Q: What is the target?

A: It is a pentapeptide repeat-containing protein from Flavobacteriaceae, possibly just one domain of it.

Q: Here is the target sequence: MAQSFWLDTEFIKQDYTQTKLPKGDYENCRFVDCLFSKAFLDNQNFVECTFEGCDLTNANLAHTTFNEVEFINCKLVGLQFDSCNPMLLSFQFDGCNLSVASFYELEIPQTRFLNCKLHQTDFSNASLKGSSFSGSDLKDAIFDGTNLEGVDFESAYDFSIDPTRNSLKKSKFSKDGLMGLLKKYDIVVT

And here is the starting design, a 65-residue helical minibinder: VEELFATALRLFLAKTARKFARILADGGGENMRERLRETSEAFEKWLKALLATFAQEKEEERRRQ

Predicted starting complex, target first:
């Protein structure tokens, strides 16, 4: 089957919950206020695309390519990014709800999670070297065996990170945020 | 793994070719040479990254078997 190709195209307020986004390559496309809840996005290819105001809750991302993709104000609940094509995987997140999403074992250095809701988001065994969680809510986010070297947590909050199980060299924390490194010990601070 | 690599390579080559074509269509001059050099350098950097990821994924595939 010949691959469909979309270049420099906007998709506005489209509902893909019942009809499928045509399988193909999307380069420099914008998806604005689109519905992808439980959509089949498997084997789709997105290069230099932007998703703004979209709902991708529980979409199927098996072998999906994301290269230089930006998600702005999206609902990305339950997304298994670890199922994506790992080749050239690159994305950024701003204002997104990534609750219960997974980045398990991914190599995603220099990735911005700005002002995101990351409740119960799984970063186990991932490398986030040089990434940022500025303004993000990390309640119950899972950091286990994670490379957090150089990561910016300065304005992130509600995290619990075990320093003995994660690489934290040169990571940034506010003074008030340092308690997030001690939560496993259940200490009392007066 | 090979199919995912082939997909990424195809997409990246197509994107790079379009960037070169756009630079040439915009006309000549000093900025054209710099833009071509920057595009070539970006291509080389990402090709190296793609090959490294492929090697890593092949090793992980072997371990799972």

Where is the site?

A: It spans the target's strands, where Phe5 and Val47 lie among polar residues such as Asp25 and Glu27, and loops carrying Glu48, Glu68, Pro86, Met87 and Leu88. All structures and outcomes here are predictions, untested by experiment.

Q: The binder's Leu4 rests against target His63 and Asn85, while its Arg18 touches target Phe5 and forms a salt bridge with Glu27. How does Leu4 to Ile with Arg18 to Asn change affinity?

A: It is predicted to lower it sharply against the reference, meaning the best design so far. No reliable pose emerges. Losing the salt bridge may matter, but the mutations cannot be separated.

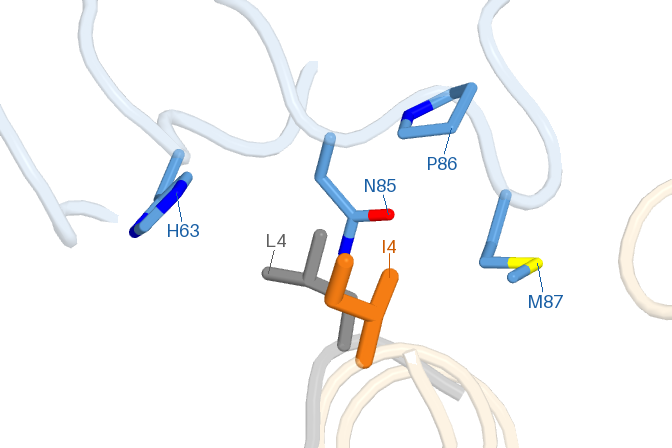
Leu4 to Ile, overlaid on the reference pose, with the old side chain gray, the new one orange and target His63, Asn85, Pro86 and Met87 blue. Here and below, any dashes link polar atoms that lie close in one sampled model; the discussion ignores those that don't recur across predictions.

Q: Take Arg18 to Phe alone, replacing that partner of target Phe5 and Glu27. Is it a gain, a loss or neutral?

A: A large predicted loss, with no dependable pose. A ring cannot supply arginine's charge, which suggests that hydrophobic contact is not enough here.

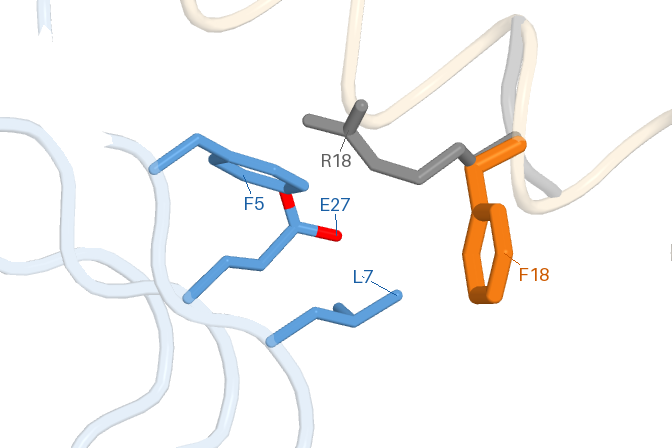
Arg18 to Phe, overlaid on the reference pose, near target Phe5, Leu7 and Glu27.

Q: Binder Phe12 leans on target Leu88, and binder Phe54 on target Met87. Does Phe12 to Tyr with Phe54 to Val leave the target bound more firmly?

A: No, less firmly in the prediction, and the placement is uncertain. Either the added hydroxyl or the smaller valine might fit this hydrophobic loop less well.

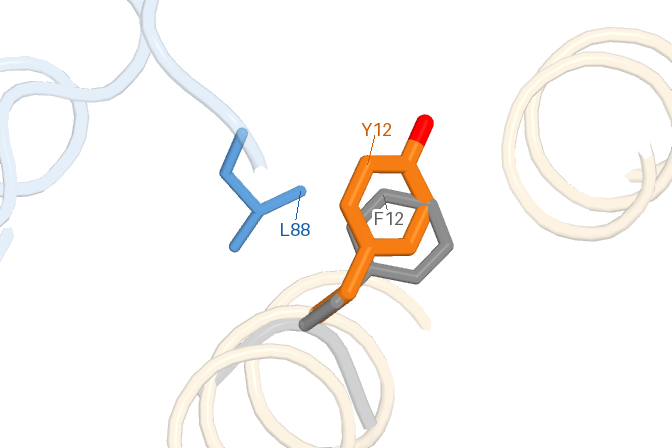
Phe12 to Tyr beside target Leu88.

Q: Leu11, in the binder's first helix, sits against target Asp25, Asn45, Val47 and Thr65. Which way does Leu11 to His move binding?

A: Steeply downward, as computed. The model settles on no pose, but a flat, polar ring plausibly suits the patch around Val47 poorly.

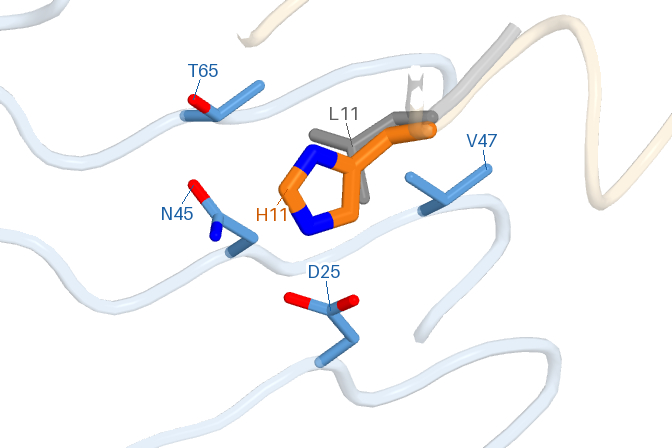
Leu11 to His, overlaid on the reference pose, near target Asp25, Asn45, Val47 and Thr65.

Q: What happens with Arg18 to Tyr and Phe54 to Leu, where the arginine meets target Phe5 and Glu27 and the phenylalanine meets Met87?

A: Predicted binding falls a long way, leaving no trustworthy contacts to read. The missing charge is again a suspect, though the leucine may contribute.

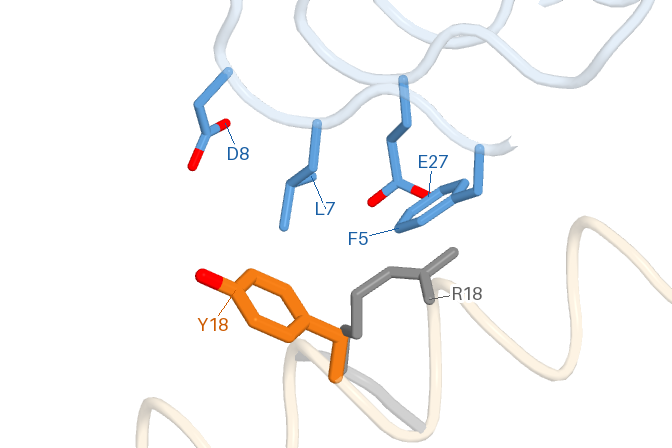
Arg18 to Tyr, overlaid on the reference pose, near target Phe5, Leu7, Asp8 and Glu27.

Q: Leu11 to Ile with Arg18 to His alters the residues facing target Val47 and Glu27. Is the effect positive, negative or null?

A: Negative in the model, with the pose unresolved. Histidine is shorter than arginine and mostly uncharged, so it probably pairs poorly with Glu27. Isoleucine's share is unknown.

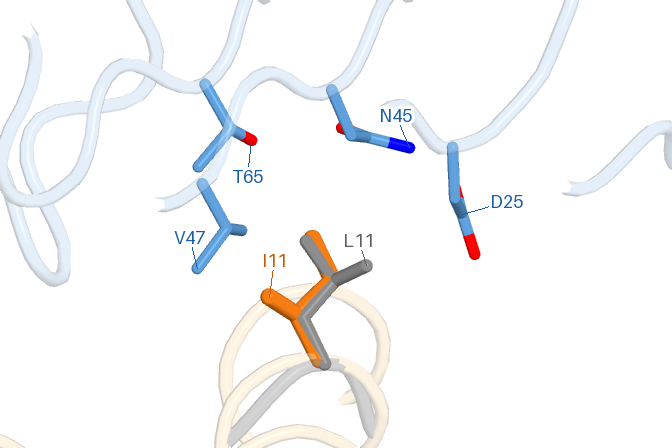
Leu11 to Ile among target Asp25, Asn45, Val47 and Thr65.

Q: Binder Leu4 touches target His63 and Asn85, and binder Arg10 pairs with target Asp25. How does Leu4 to Met with Arg10 to Met change affinity?

A: It is expected to lower it greatly. Without a credible pose, contacts cannot explain why or single out either flexible, neutral methionine.

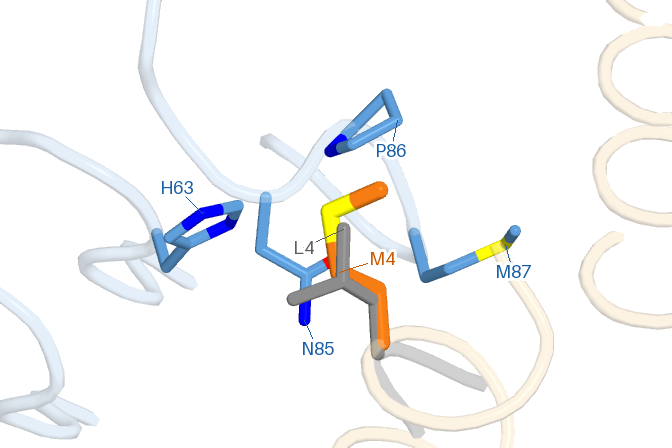
Leu4 to Met near target His63, Asn85, Pro86 and Met87.

Q: Glu60, in the binder's second helix, has no consistent target contact. Would you label Glu60 to Lys a gain, a loss or neutral?

A: A large predicted gain, and this becomes the reference. Lys60 donates a hydrogen bond to the backbone of target Glu105. Reversing the charge probably also suits a region bearing target Glu105 and Glu107.

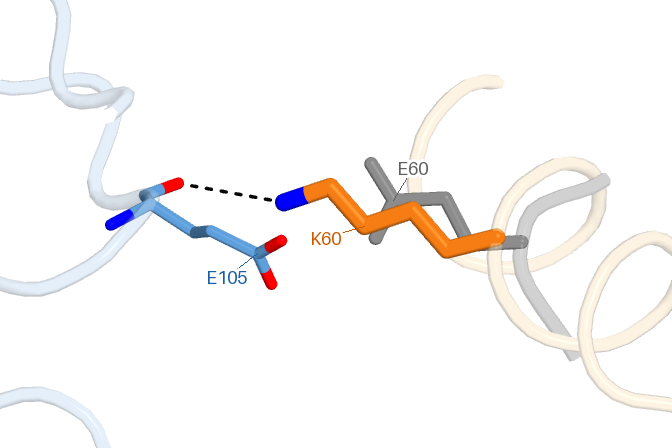
Glu60 to Lys beside target Glu105.

Q: In this reference, binder Lys19 forms a salt bridge with target Glu48, and binder Phe54 touches target Met87. Does Lys19 to Tyr with Phe54 to Tyr hold the target more firmly?

A: No, about as firmly by prediction, so neither is kept. Tyr19 lies against Glu48 and hydrogen-bonds to it, and Tyr54 still meets Met87, while binder Phe12 and Trp46 lose target Leu88. The changes may roughly cancel.

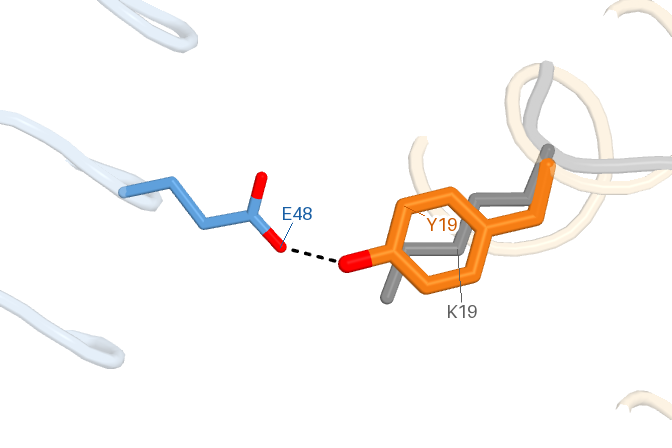
Lys19 to Tyr beside target Glu48.

Q: Binder Lys15 touches target Val47, pairs with Glu48 and Glu68, and hydrogen-bonds to Asn67. Binder Arg18 still meets target Phe5 and Glu27. Which way does binding go with Lys15 to Leu and Arg18 to Ile?

A: Far downward, in the model. Leu15 reaches target Phe5, Glu27 and Val47, and Ile18 touches Phe5, but both positions lose their salt bridges. Hydrophobic contact seems a poor substitute among these acids, even with binder Arg64 now pairing with target Glu105.

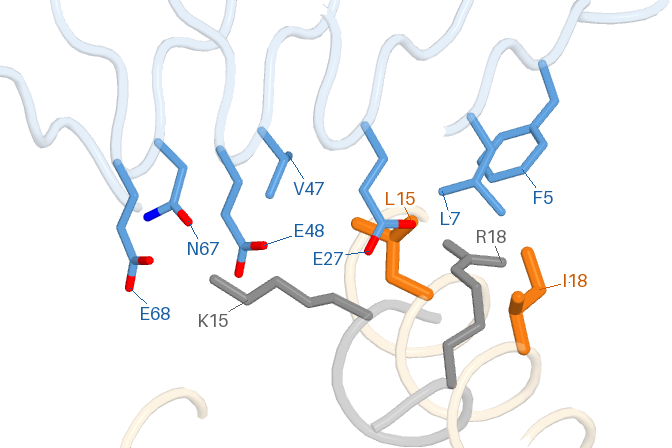
Lys15 to Leu and Arg18 to Ile near target Phe5, Glu27, Val47, Glu48 and Glu68.

Q: What happens with Leu11 to Lys, where leucine covers target Asp25, Asn45, Val47 and Thr65?

A: Computed binding drops heavily, and no clear pose remains. Despite the nearby Asp25, partly burying a charge here is probably costly.

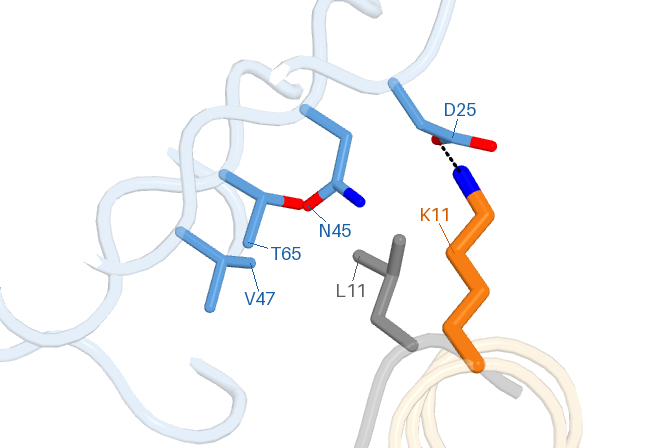
Lys in place of binder Leu11, among target Asp25, Asn45, Val47 and Thr65.

Q: On that same patch, is the effect of Leu11 to Val positive, negative or null?

A: About null in the prediction, so leucine stays. Valine keeps only target Asn45 and Val47, while binder Arg18 gains target Leu7 and binder Trp46 gains target Glu68. A smaller aliphatic group apparently suffices.

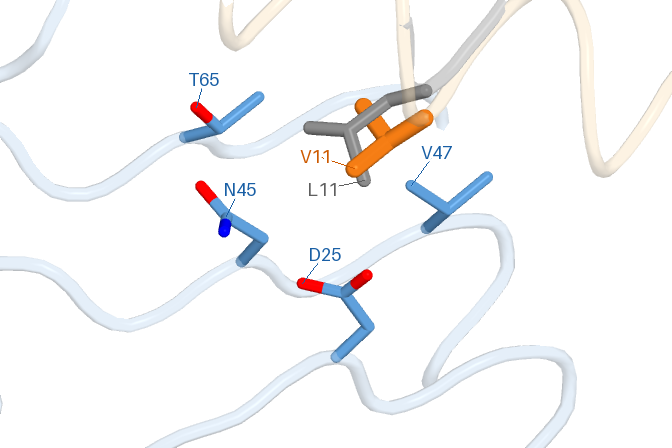
Leu11 to Val among target Asp25, Asn45, Val47 and Thr65.

Q: With Lys60 present, how does Arg18 to Phe change affinity, again replacing the partner of target Phe5 and Glu27?

A: It is predicted to lower it. Phe18 touches target Leu7 but loses both of arginine's partners, supporting the idea that this position needs reach and positive charge.

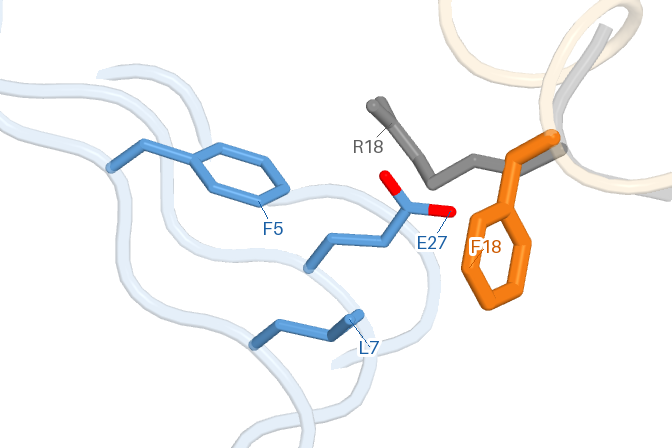
Arg18 to Phe near target Phe5, Leu7 and Glu27.

Q: Binder Arg10 pairs with target Asp25, and Trp46, in the second helix, rests on target Leu88. Is Arg10 to Ala with Trp46 to Glu a gain, a loss or neutral?

A: A predicted gain, and both enter the reference. Ala10 makes no lasting contact, while Glu46 hydrogen-bonds to target Asn67 despite the like charge of Glu68 nearby. Binder Arg18 also picks up target Leu7. These contacts may help, but this round cannot divide the credit.

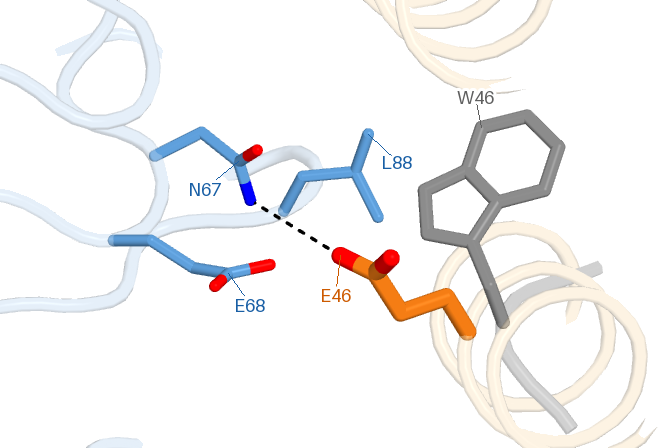
Trp46 to Glu near target Asn67, Glu68 and Leu88.

Q: Binder Leu4 meets target His63 and Asn85, and binder Lys15 engages target Val47, Glu48, Asn67 and Glu68. Does Leu4 to Tyr with Lys15 to Gly give a firmer hold?

A: No, a weaker one is expected. Tyr4 adds a hydrogen bond to His63 and reaches target Pro86 and Met87, but Gly15 only grazes target Glu27. Losing lysine's network, and perhaps some helix stability, likely outweighs the additions.

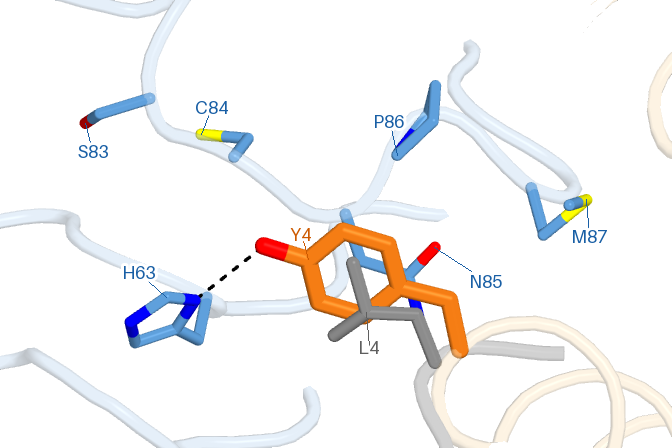
Leu4 to Tyr near target His63, Asn85, Pro86 and Met87.

Q: Binder Glu46 hydrogen-bonds to target Asn67, close to Glu68. Which way does Glu46 to Trp move binding?

A: Sharply downward, as modelled. Trp46 touches only target Leu88, neither it nor binder Lys15 bonds to Asn67, and binder Arg18 loses packing against target Leu7 and Glu27. In this setting, the bulky ring may disturb the fit along the strands.

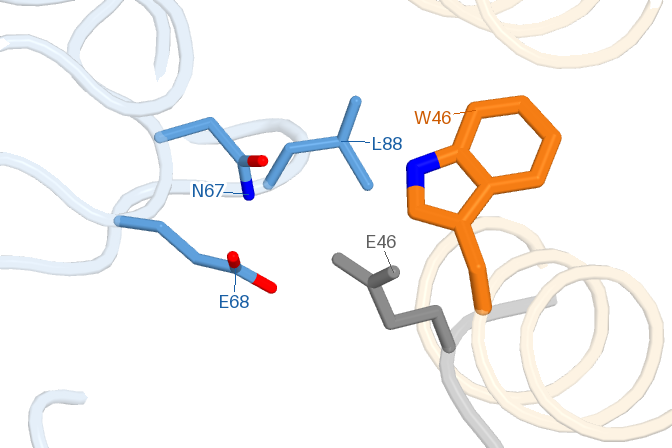
Glu46 to Trp near target Asn67, Glu68 and Leu88.

Q: Binder Phe12 lies against target Leu88, and the reference's Glu46 still bonds to target Asn67. What happens with Phe12 to Leu and Glu46 to Trp together?

A: Predicted binding goes up, making this the reference. Leu12 only brushes Leu88, but Trp46 now hydrogen-bonds to target Glu68 and nestles against Glu68, Leu88 and Ser90. Only Leu12 distinguishes this from the previous round's variant, so the smaller residue may give tryptophan room to settle.

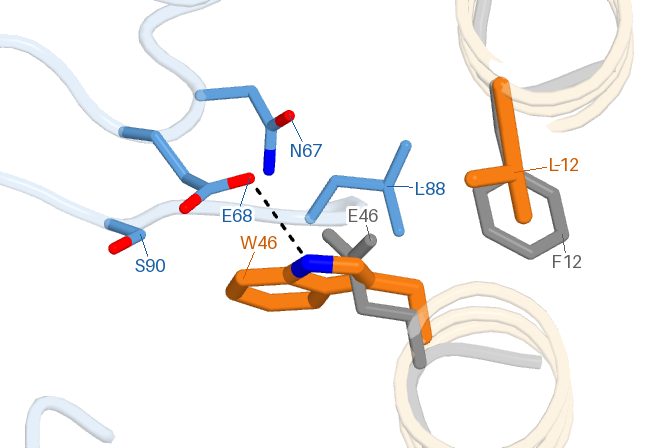
Glu46 to Trp and Phe12 to Leu near target Asn67, Glu68, Leu88 and Ser90.

Q: Trp46 holds those contacts, and binder Leu50 covers target Met87 and Leu88. Is the effect of Trp46 to Phe with Leu50 to Tyr positive, negative or null?

A: Strongly negative in the prediction. Phe46 loses the hydrogen bond and target Ser90. Tyr50 keeps leucine's partners, but binder Phe54 and Glu57 come away from Met87. The missing indole, crowding by tyrosine, or both could be responsible.

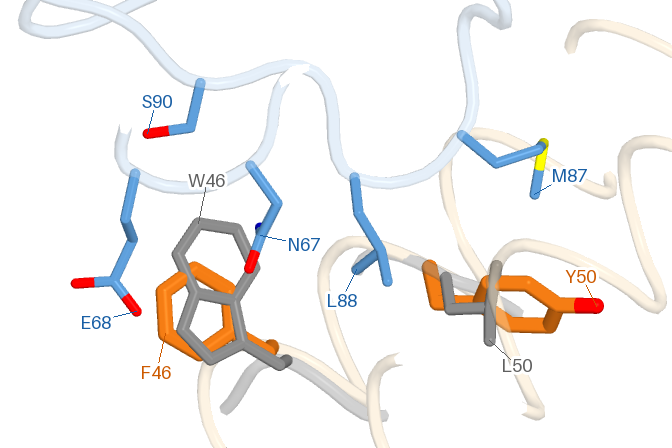
Trp46 to Phe and Leu50 to Tyr near target Glu68, Met87, Leu88 and Ser90.

Q: Which design ranks highest overall?

A: The one carrying Arg10 to Ala, Phe12 to Leu and Glu60 to Lys, with Trp46 restored. It is predicted to bind far better than the start, with a confidently modelled interface.

Its sequence is: VEELFATALALLLAKTARKFARILADGGGENMRERLRETSEAFEKWLKALLATFAQEKEKERRRQ

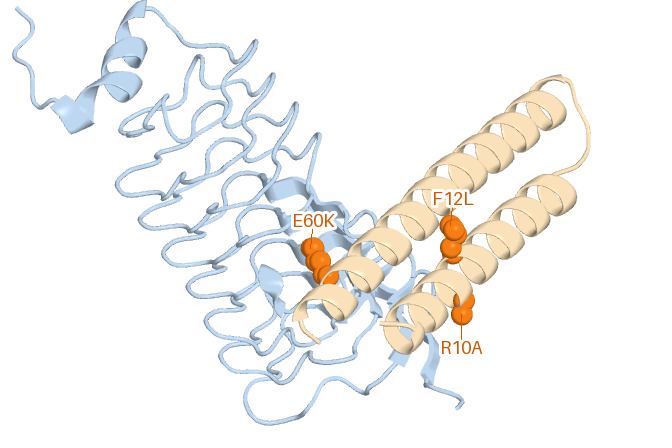
The whole final complex, with the target pale blue, the binder pale orange and side chains that differ from the start as orange spheres.

Q: What does this target want from a binder?

A: The predictions favor long, positive side chains facing its acids: binder Lys15 at target Glu48 and Glu68, and binder Arg18 at target Glu27. Binder Lys19 and Arg22 add salt bridges to target Glu48 and Asp8, whereas the one from binder Arg10 appears dispensable. Lysine is strongly favored over glutamate at binder position 60, perhaps through general electrostatics, since its hydrogen bond is absent from the final interface.

They also favor aliphatic leucine or valine at binder position 11, over target Val47, and close cover of the target's Asn85 to Leu88 loop by binder Leu4, Ala8, Leu50, Thr53, Phe54 and Glu57. Binder positions 12 and 46 are best chosen together: tryptophan fares well with Leu12, while glutamate beats it with Phe12 and Ala10 present. The predictions argue against histidine or lysine at 11, uncharged replacements at 15 or 18, and Phe46 combined with Tyr50.